# A helical minibinder on the strands and tail of a Lawsonella protein

The surface under this binder is a patch of beta strands, bordered by loops and a proline-rich C-terminal tail. It belongs to a single-stranded DNA-binding protein from Lawsonella, and the binder, 66 residues long, covers it with two helices. All structures and binding effects described here come from computation, not from measurement.

Target sequence: MTIPRIAGIFRLTRDPELRFTQSGKTVATLGLAASDSRKDESGNRQKLSTLFIEANLWGTPAEIVNNSCSKGDELYVAGTPYTEQWQDKNGNNRSTIKLHAYAVKPIQKPQDNNQQNNDVWGSQPSQDFGSIDQPPF

Starting binder: SSERREELFRIFREIMRDQREYMLRKFAEEAKNLSEPEAAALLRRYAKAFRKYERMVYEDFWALLQ

Predicted structure:
């Protein structure tokens, strides 16, 4: 197991997109941004650098995030990066880095969380996480 | 800030609670027709996986709190 993990605070760059796979499983696509920043001596935040990355989240957590989160919301995200490759219309090989998320939680939701927003935030069985030895669930 | 730090601890606790509940549900579903020795072995596999997940998430949070 050699692929490093990424974890931190991100903001959604757009609303989550929920899709169903051919096998009927749910997956959410999350556009994420994270910025390094520091306060200057006046207390103002100054940005140093920004990361944009797309994450995939599976199953019931994906449905909950899709139903409860919107563009601009802050999320804790942890995941394992991977390279996605494809050929474009001109036959050129293209690639980008994406994230397989294994933990996602909103930060300080503005509304009351009732029974509808709880209880099924677990990682789905996935063989893509490399460094995670998860049981067949 | 201390508010951000407390929020991160809340998130850590929620992640661990949710994963535990999910794994217990999956264990119960998979153990439904297992013998006692088979169920015990399966439970040990889930416990090992949960501890591994817990270490990962804890390490991630420790790095973030630096």
């Amino acid at each position: 197991m050699t692929i490093p993990r990424i974890a931190g605070i991100f903001r959604l760059t757009r609303d989550p997109e929920l899709r169903f796979t051919q096998s009927g499983k749910t997956v959410a696509t999350l556009g994420l941004a994270a910025s390094d920043s520091r306060k200057d001596e006046s207390g103002n935040r100054q940005k140093l650098s920004t990361l944009f990355i797309e994450a995939n989240l599976w199953g019931t957590p994906a449905e909950i995030v899709n139903n409860s989160c919107s563009k601009g919301d802050e999320l804790y995200v942890a995941g394992t990066p991977y390279t996605e490759q494809w050929q474009d219309k001109n036959g050129n090989n293209r690639s980008t880095i994406k994230l397989h998320a294994y933990a996602v939680k909103p930060i300080q939701k503005p509304q009351d969380n009732n029974q509808q927003n709880n209880d099924v935030w677990g990682s789905q069985p996935s063989q893509d996480f490399g460094s995670i030895d998860q049981p067949p669930f | 800030s201390s508010e951000r730090r407390e929020e991160l601890f809340r998130i850590f606790r929620e992640i661990m609670r949710d994963q535990r509940e999910y794994m217990l549900r999956k264990f119960a579903e998979e153990a439904k027709n297992l013998s006692e020795p088979e169920a015990a072995a399966l439970l040990r596999r889930y416990a090992k996986a949960f501890r591994k997940y817990e270490r990962m998430v804890y390490e991630d949070f420790w790095a973030l709190l630096q």

Each variant is built on the reference, meaning the best design so far, and compared with it. Edited residues always belong to the binder.

## The strand face and its charged edge

Are tyrosine in place of Ile11, glutamine in place of Glu30, arginine in place of Lys48 and arginine in place of Glu59 likely to strengthen binding?

Result: No, they probably weaken it greatly.

In the reference, Ile11 on helix 1 rests against target Tyr76 and Lys105, and Glu59 on helix 2 forms a salt bridge with target Arg5. Positions 30 and 48 make no lasting contact. The variant cannot be placed reliably. Reversing the charge beside Arg5 and crowding position 11 are both plausible causes.

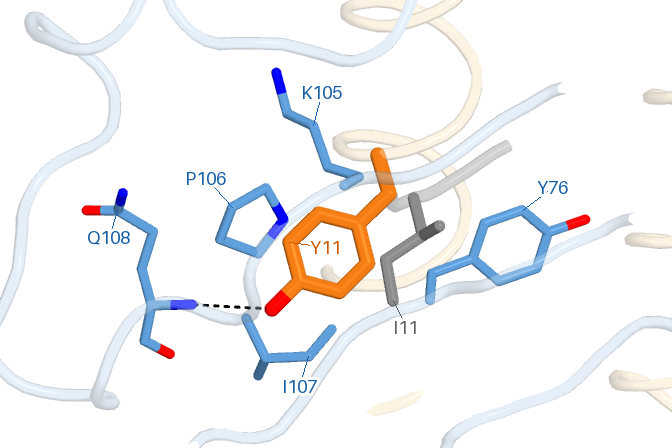
Tyrosine in place of Ile11 near target Tyr76, Lys105 and Ile107, with the old side chain gray, the new one orange and target residues blue. The close-ups each come from a single predicted structure, whose polar contacts are dashed; a bond that most other predictions lack is treated as absent in the text.

What do arginine in place of Lys52 and isoleucine in place of Phe61 mean for target engagement?

Result: Probably stronger engagement, and this variant becomes the reference.

Both edits lie on helix 2. Lys52 only grazes target Ile132, and the arginine finds no stable partner. Ile61 leans on target Tyr76 as the phenylalanine did, so that contact does not require a ring. The binder shifts, but the contacts do not explain the gain.

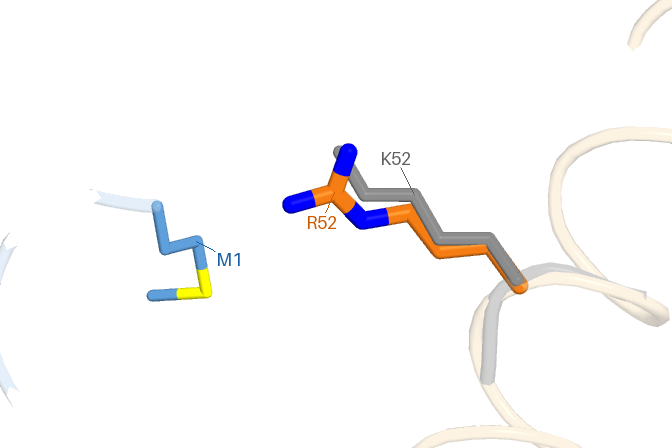
Arginine in place of Lys52 near target Met1, with the old binder overlaid on the new pose.

Would lysine in place of Arg10, asparagine in place of Tyr53, glutamine in place of Glu59 and isoleucine in place of Leu64 make a better binder?

Result: Probably not; it looks far worse.

Tyr53 lies against target Tyr102 and Phe129 and hydrogen-bonds to the Tyr102 backbone, whereas the shorter asparagine hardly reaches Tyr102. Gln59 trades the salt bridge with target Arg5 for a hydrogen bond. Position 10 loses target Gln108, and position 64 keeps target Ala7 and Gly8 but loses Tyr76. A few new helix 1 contacts apparently cannot offset these losses.

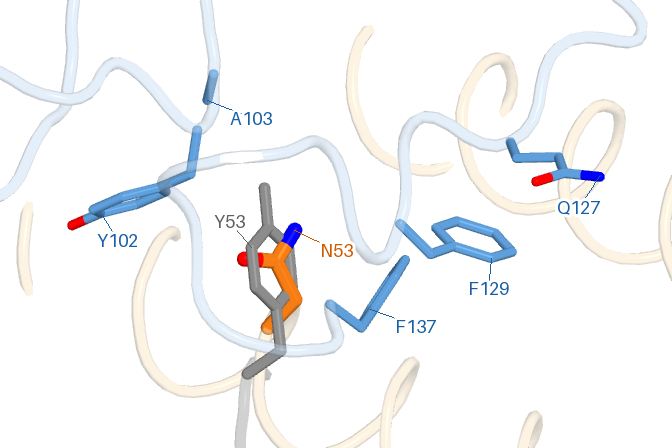
Asparagine in place of Tyr53 beside target Tyr102, Ala103 and Phe129.

## Helix 1 and its neighbours

With leucine in place of Gln19 and isoleucine in place of Met23, is the binder predicted to hold the target more or less avidly?

Result: Less avidly.

Neither original residue has a lasting contact in the reference. Leu19 now meets target Trp121, and Ile23 meets target Ile132. But the binder shifts, losing the hydrogen bonds from Glu7 to the target's Gln108 backbone and from Tyr53 to its Tyr102 backbone. New hydrophobic contacts on the tail may not be worth disturbing the rest.

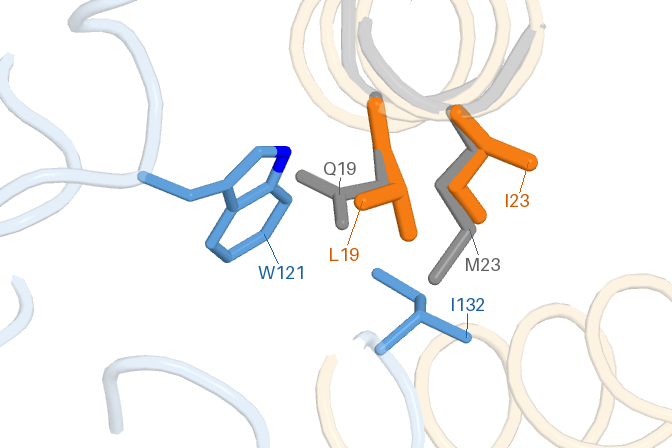
Leucine in place of Gln19 and isoleucine in place of Met23 near target Trp121 and Ile132, with the old binder overlaid on the new pose.

Briefly: lysine in place of Glu14, aspartate in place of Glu21, glutamate in place of Arg25, alanine in place of Leu64, and binding?

Result: Predicted to be severely impaired.

Glu14 brushes target Lys105, so a lysine here could bring like charges together. Alanine removes most of the side chain that covers target Ala7, Gly8 and Tyr76, while positions 21 and 25 only skim the tail. No dependable pose emerges to tell these effects apart.

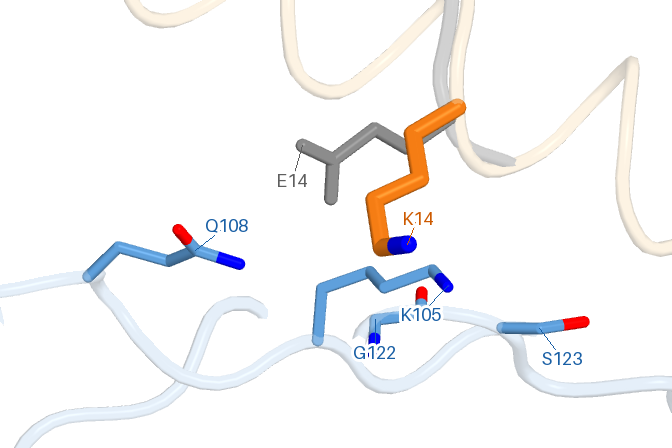
Lysine in place of Glu14 near target Lys105 and Gln108, with the variant overlaid on the reference pose.

What do alanine in place of Glu14, glutamate in place of Asp18, isoleucine in place of Glu30 and glutamine in place of Tyr53 do to the strength of the complex?

Result: They are expected to weaken it sharply.

Asp18 forms a salt bridge with target Lys105. Glutamate keeps the charge but changes its reach, and Ala14 removes a neighbouring acid. Gln53 gives up the ring that lies on target Tyr102, while position 30 has no regular partner. Without a trustworthy pose, these remain possible explanations.

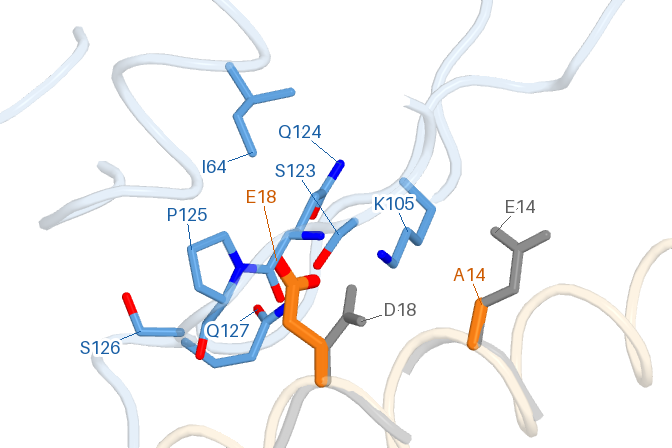
Glutamate in place of Asp18 and alanine in place of Glu14 near target Lys105 and Ser123, with the variant overlaid on the reference pose.

Are proline in place of Leu8, lysine in place of Arg10, leucine in place of Glu30 and glutamate in place of Asp60 likely to strengthen binding?

Result: No, they probably weaken it a great deal.

Leu8 touches target Tyr76, and proline there could distort helix 1 because it cannot donate a backbone hydrogen bond. Asp60 does three jobs on the target: it pairs with Arg5, sits against Ala7 and hydrogen-bonds to Tyr102. A longer acid may not manage all three. The variant has no convincing pose, so the roles of positions 10 and 30 are also unresolved.

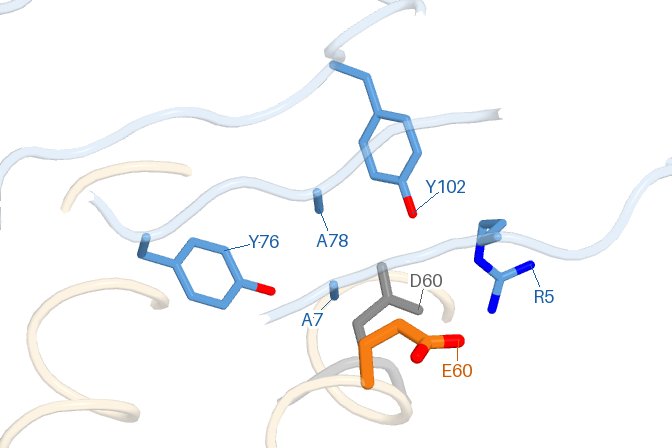
Glutamate in place of Asp60 near target Arg5, Ala7 and Tyr102, with the variant overlaid on the reference pose.

What follows for target engagement from leucine in place of Ile15?

Result: Probably stronger engagement. Leu15 joins Arg52 and Ile61 in the reference.

Both side chains nestle against target Tyr76, Ala103 and Lys105. With leucine the binder shifts, Glu14 gains a salt bridge to Lys105, and Glu7 settles against target Gln108. This edit stands alone, so it earns the credit. Leucine branches farther from the backbone and suits helices better, which may help seat helix 1.

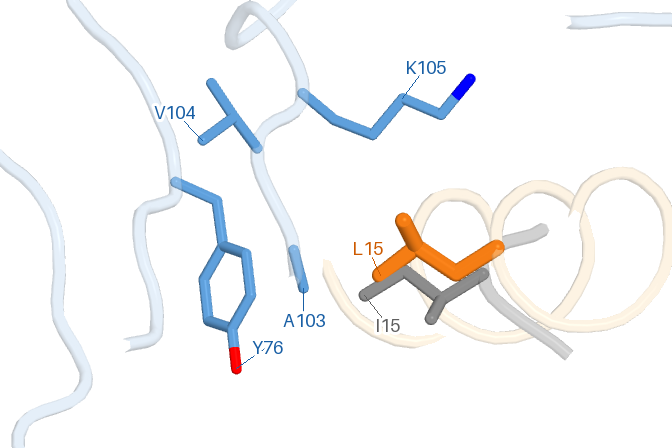
Leucine in place of Ile15 among target Tyr76, Ala103, Val104 and Lys105.

## Helix 2 around the target's Tyr102

Would arginine in place of Glu7, phenylalanine in place of Tyr53, leucine in place of Glu59 and asparagine in place of Asp60 improve the binder?

Result: Probably not; it looks much worse.

Both acids that pair with target Arg5 become neutral. Phenylalanine lacks the hydroxyl for hydrogen bonding to the target's Tyr102 backbone, and Arg7 reverses the charge beside target Ile107 and Gln108. Removing so many polar partners could explain why no reliable pose is found.

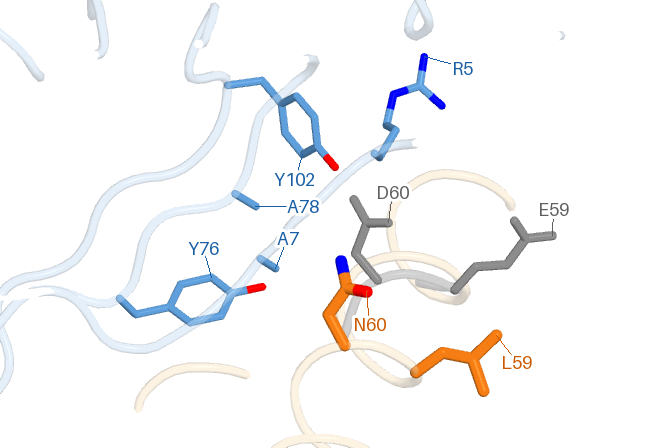
Asparagine in place of Asp60 and leucine in place of Glu59 near target Arg5, Ala7 and Tyr102.

Is the variant with tryptophan in place of Tyr53 expected to bind more or less avidly than the reference?

Result: Less avidly.

Tryptophan preserves the hydrogen bond to the target's Tyr102 backbone but no longer lies against that residue. The binder moves, and Glu7 loses its packing against target Gln108. In these surroundings, the larger ring seems to give up one contact without finding another.

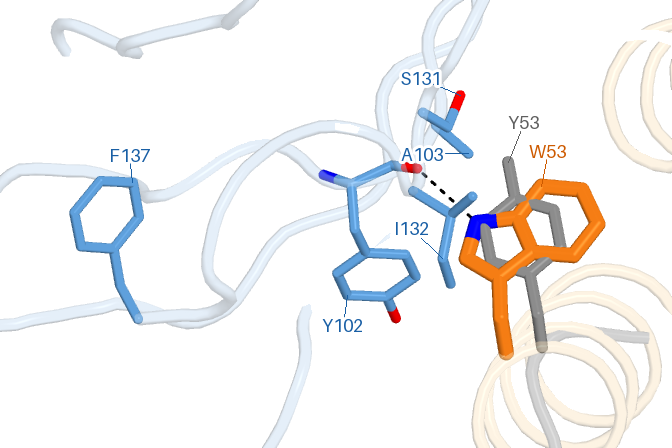
Tryptophan in place of Tyr53 near target Tyr102, Ala103 and Phe137.

Briefly: methionine in place of Ala49, and binding?

Result: No notable effect is predicted, so the reference stays.

Neither side chain at this helix 2 position keeps a steady hold on the target. The pose adjusts and binder Tyr22 meets target Ile132, but the extra length of methionine appears to go unused here.

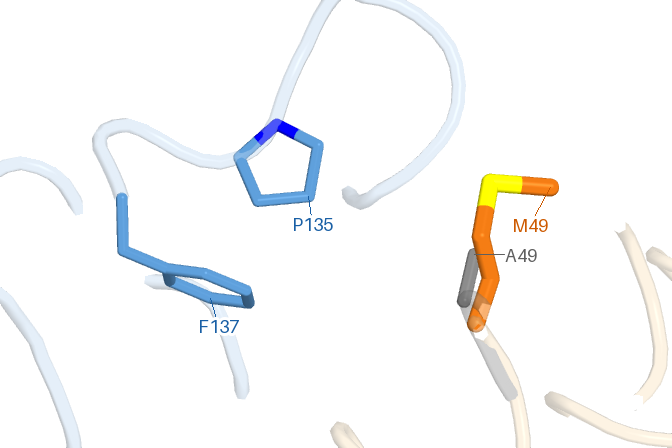
Methionine in place of Ala49 near target Pro135 and Phe137.

What do lysine in place of Ile11, proline in place of Asp18, glycine in place of Val57 and glycine in place of Asp60 do to the complex?

Result: They probably weaken it drastically.

The salt bridges from Asp18 to target Lys105 and from Asp60 to target Arg5 become impossible, and Lys11 puts a positive charge beside Lys105. Val57 touches the target only lightly, but proline and glycine both tend to destabilize helices. The variant cannot be positioned with confidence, and its fold may suffer too.

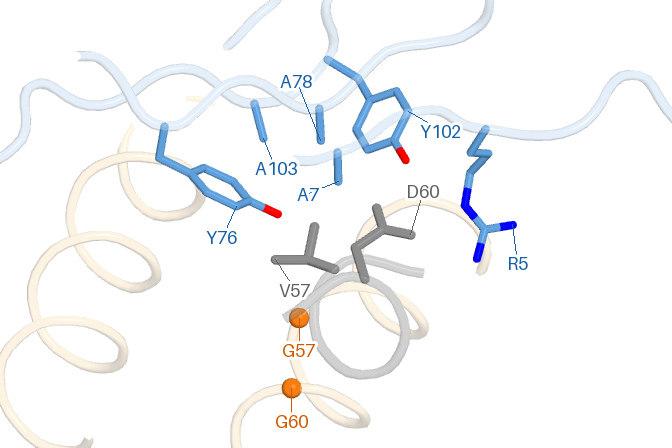
Glycine in place of both Asp60 and Val57 near target Arg5, Tyr76 and Tyr102, with the variant overlaid on the reference pose.

## The tail and the margins of the interface

Are leucine in place of Glu7, alanine in place of Tyr22, methionine in place of Ala49 and tryptophan in place of Tyr53 likely to strengthen binding?

Result: Yes, likely. All four pass into the reference.

Trp53 keeps the hydrogen bond to the target's Tyr102 backbone and now rests on target Ala103 and Pro135. Met49 reaches target Pro136 and Phe137. Position 22 exchanges target Gln127 for Phe137, which binder Lys26 also touches. Leu7 retains target Ile107 but gives up Gln108, and binder Leu8 and Leu64 lose target Tyr76.

Alone, Trp53 is predicted to hurt and Met49 to be neutral, so context matters. Perhaps the small Ala22 makes room for the tail's tip to settle against both, though no variant isolates that effect.

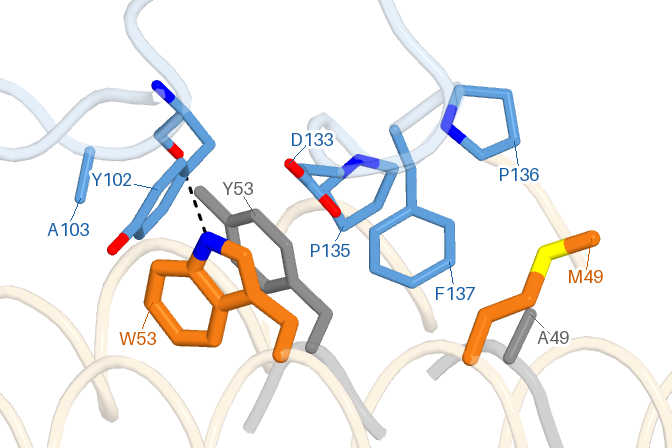
Tryptophan in place of Tyr53 and methionine in place of Ala49 beside target Tyr102, Pro135, Pro136 and Phe137.

How does target engagement respond to valine in place of Met23, threonine in place of Glu29, tryptophan in place of Met56 and lysine in place of Leu64?

Result: Probably far weaker engagement.

Met23 touches target Phe137, Met56 fits among target Arg5, Tyr102 and Asp133, and Leu64 covers target Ala7 and Gly8. Glu29 has no steady partner. Valine may fall short, tryptophan may crowd its site, and lysine brings charge to a nonpolar patch. No credible pose is available to check these ideas.

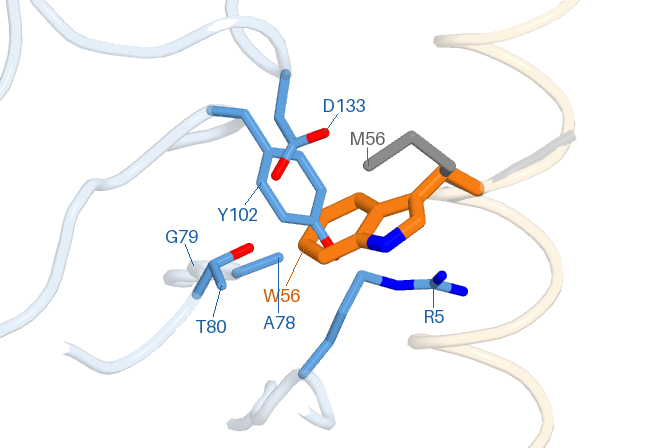
Tryptophan in place of Met56 near target Arg5, Tyr102 and Asp133, with the variant overlaid on the reference pose.

Would valine in place of Leu7, lysine in place of Glu14, lysine in place of Met23 and arginine in place of Tyr46 make a better binder?

Result: Probably not; it looks far worse.

Val7 still meets target Ile107. Lys14 lies against target Lys105 and Trp121, but the salt bridge is gone. Met23 and Tyr46 both touch target Phe137, whereas their charged replacements only skim other tail residues, and binder Gln19 and Ala22 lose their packing on it too. Losing both the charge pair and the nonpolar cradle plausibly accounts for the drop.

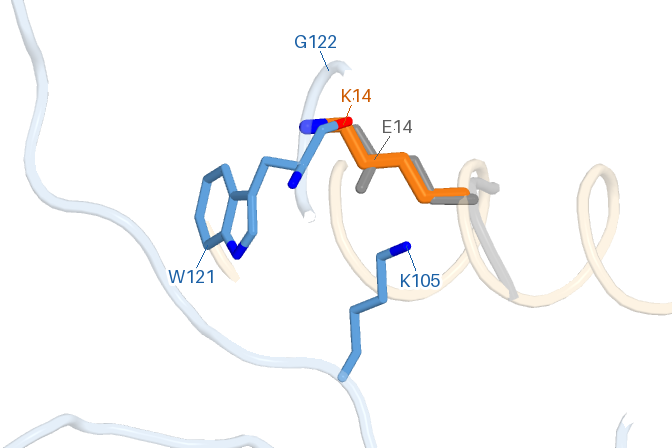
Lysine in place of Glu14 near target Lys105 and Trp121, with the old binder overlaid on the new pose.

With asparagine in place of Glu29, isoleucine in place of Tyr46, lysine in place of Arg52 and proline in place of Val57, is the binder predicted to bind more or less avidly?

Result: Much less avidly.

In the current reference, Arg52 forms a salt bridge with target Asp133, which lysine might not reproduce. Ile46 removes a ring beside target Phe137, while position 29 has no lasting contact. Pro57 could kink helix 2 next to target Tyr102 and Ala103. The pose is too uncertain to single out a cause.

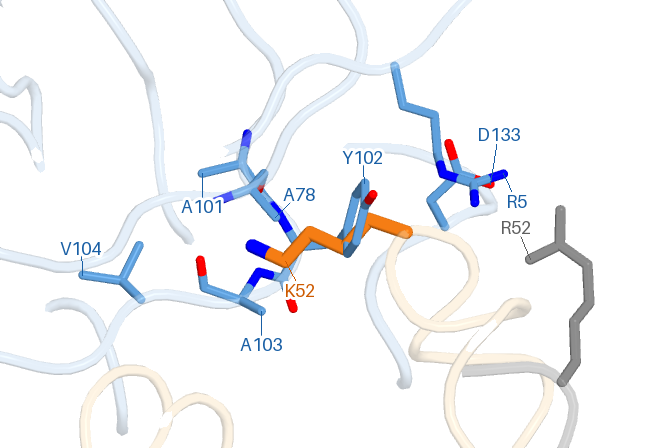
Lysine in place of Arg52 near target Tyr102 and Asp133, with the variant overlaid on the reference pose.

## What the target asks of a binder

The best design carries Leu7, Leu15, Ala22, Met49, Arg52, Trp53 and Ile61. It is predicted to bind far better than the start, with a confidently modelled interface.

Final binder: SSERRELLFRIFRELMRDQREAMLRKFAEEAKNLSEPEAAALLRRYAKMFRRWERMVYEDIWALLQ

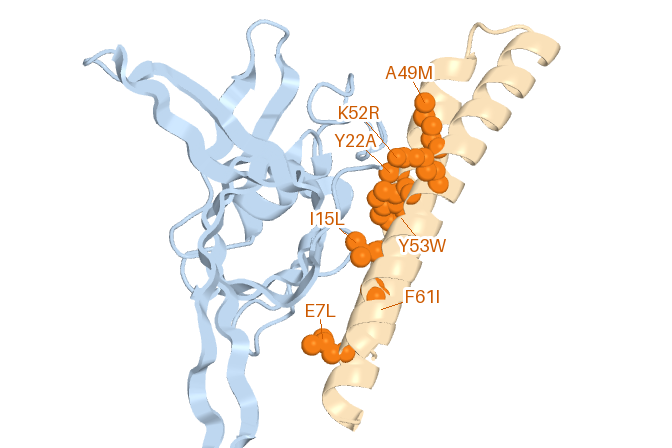
The whole final complex, with the target pale blue, the binder pale orange and side chains that differ from the start as orange spheres.

The predictions favor a nonpolar strip over the strands and the adjoining loop: binder Leu7, Ile11, Leu15 and Ile61 against target Tyr76, Ala103, Lys105 and Ile107, with Leu64 over Ala7 and Gly8. Leucine at 15 is the one edit shown to help by itself. Acids flank the strip, with binder Glu14 and Asp18 facing target Lys105, and Glu59 and Asp60 facing target Arg5. Binder Arg52 pairs with target Asp133.

At position 53, they favor an aromatic side chain that can hydrogen-bond to the target's Tyr102 backbone, with a flexible Met56 alongside. Tryptophan succeeds there only in company with other edits, when the tail's tip is held. That tip, target Phe137, sits in a largely nonpolar cradle that includes binder Ala22, Met23, Tyr46, Met49 and Phe50.

The predictions argue against removing or reversing the flanking acids, putting small polar residues at 53, adding charge at 23, 46 or 64, and placing proline or glycine within the helices. These warnings come from variants with several edits, so they apply more firmly to the combinations than to any single change.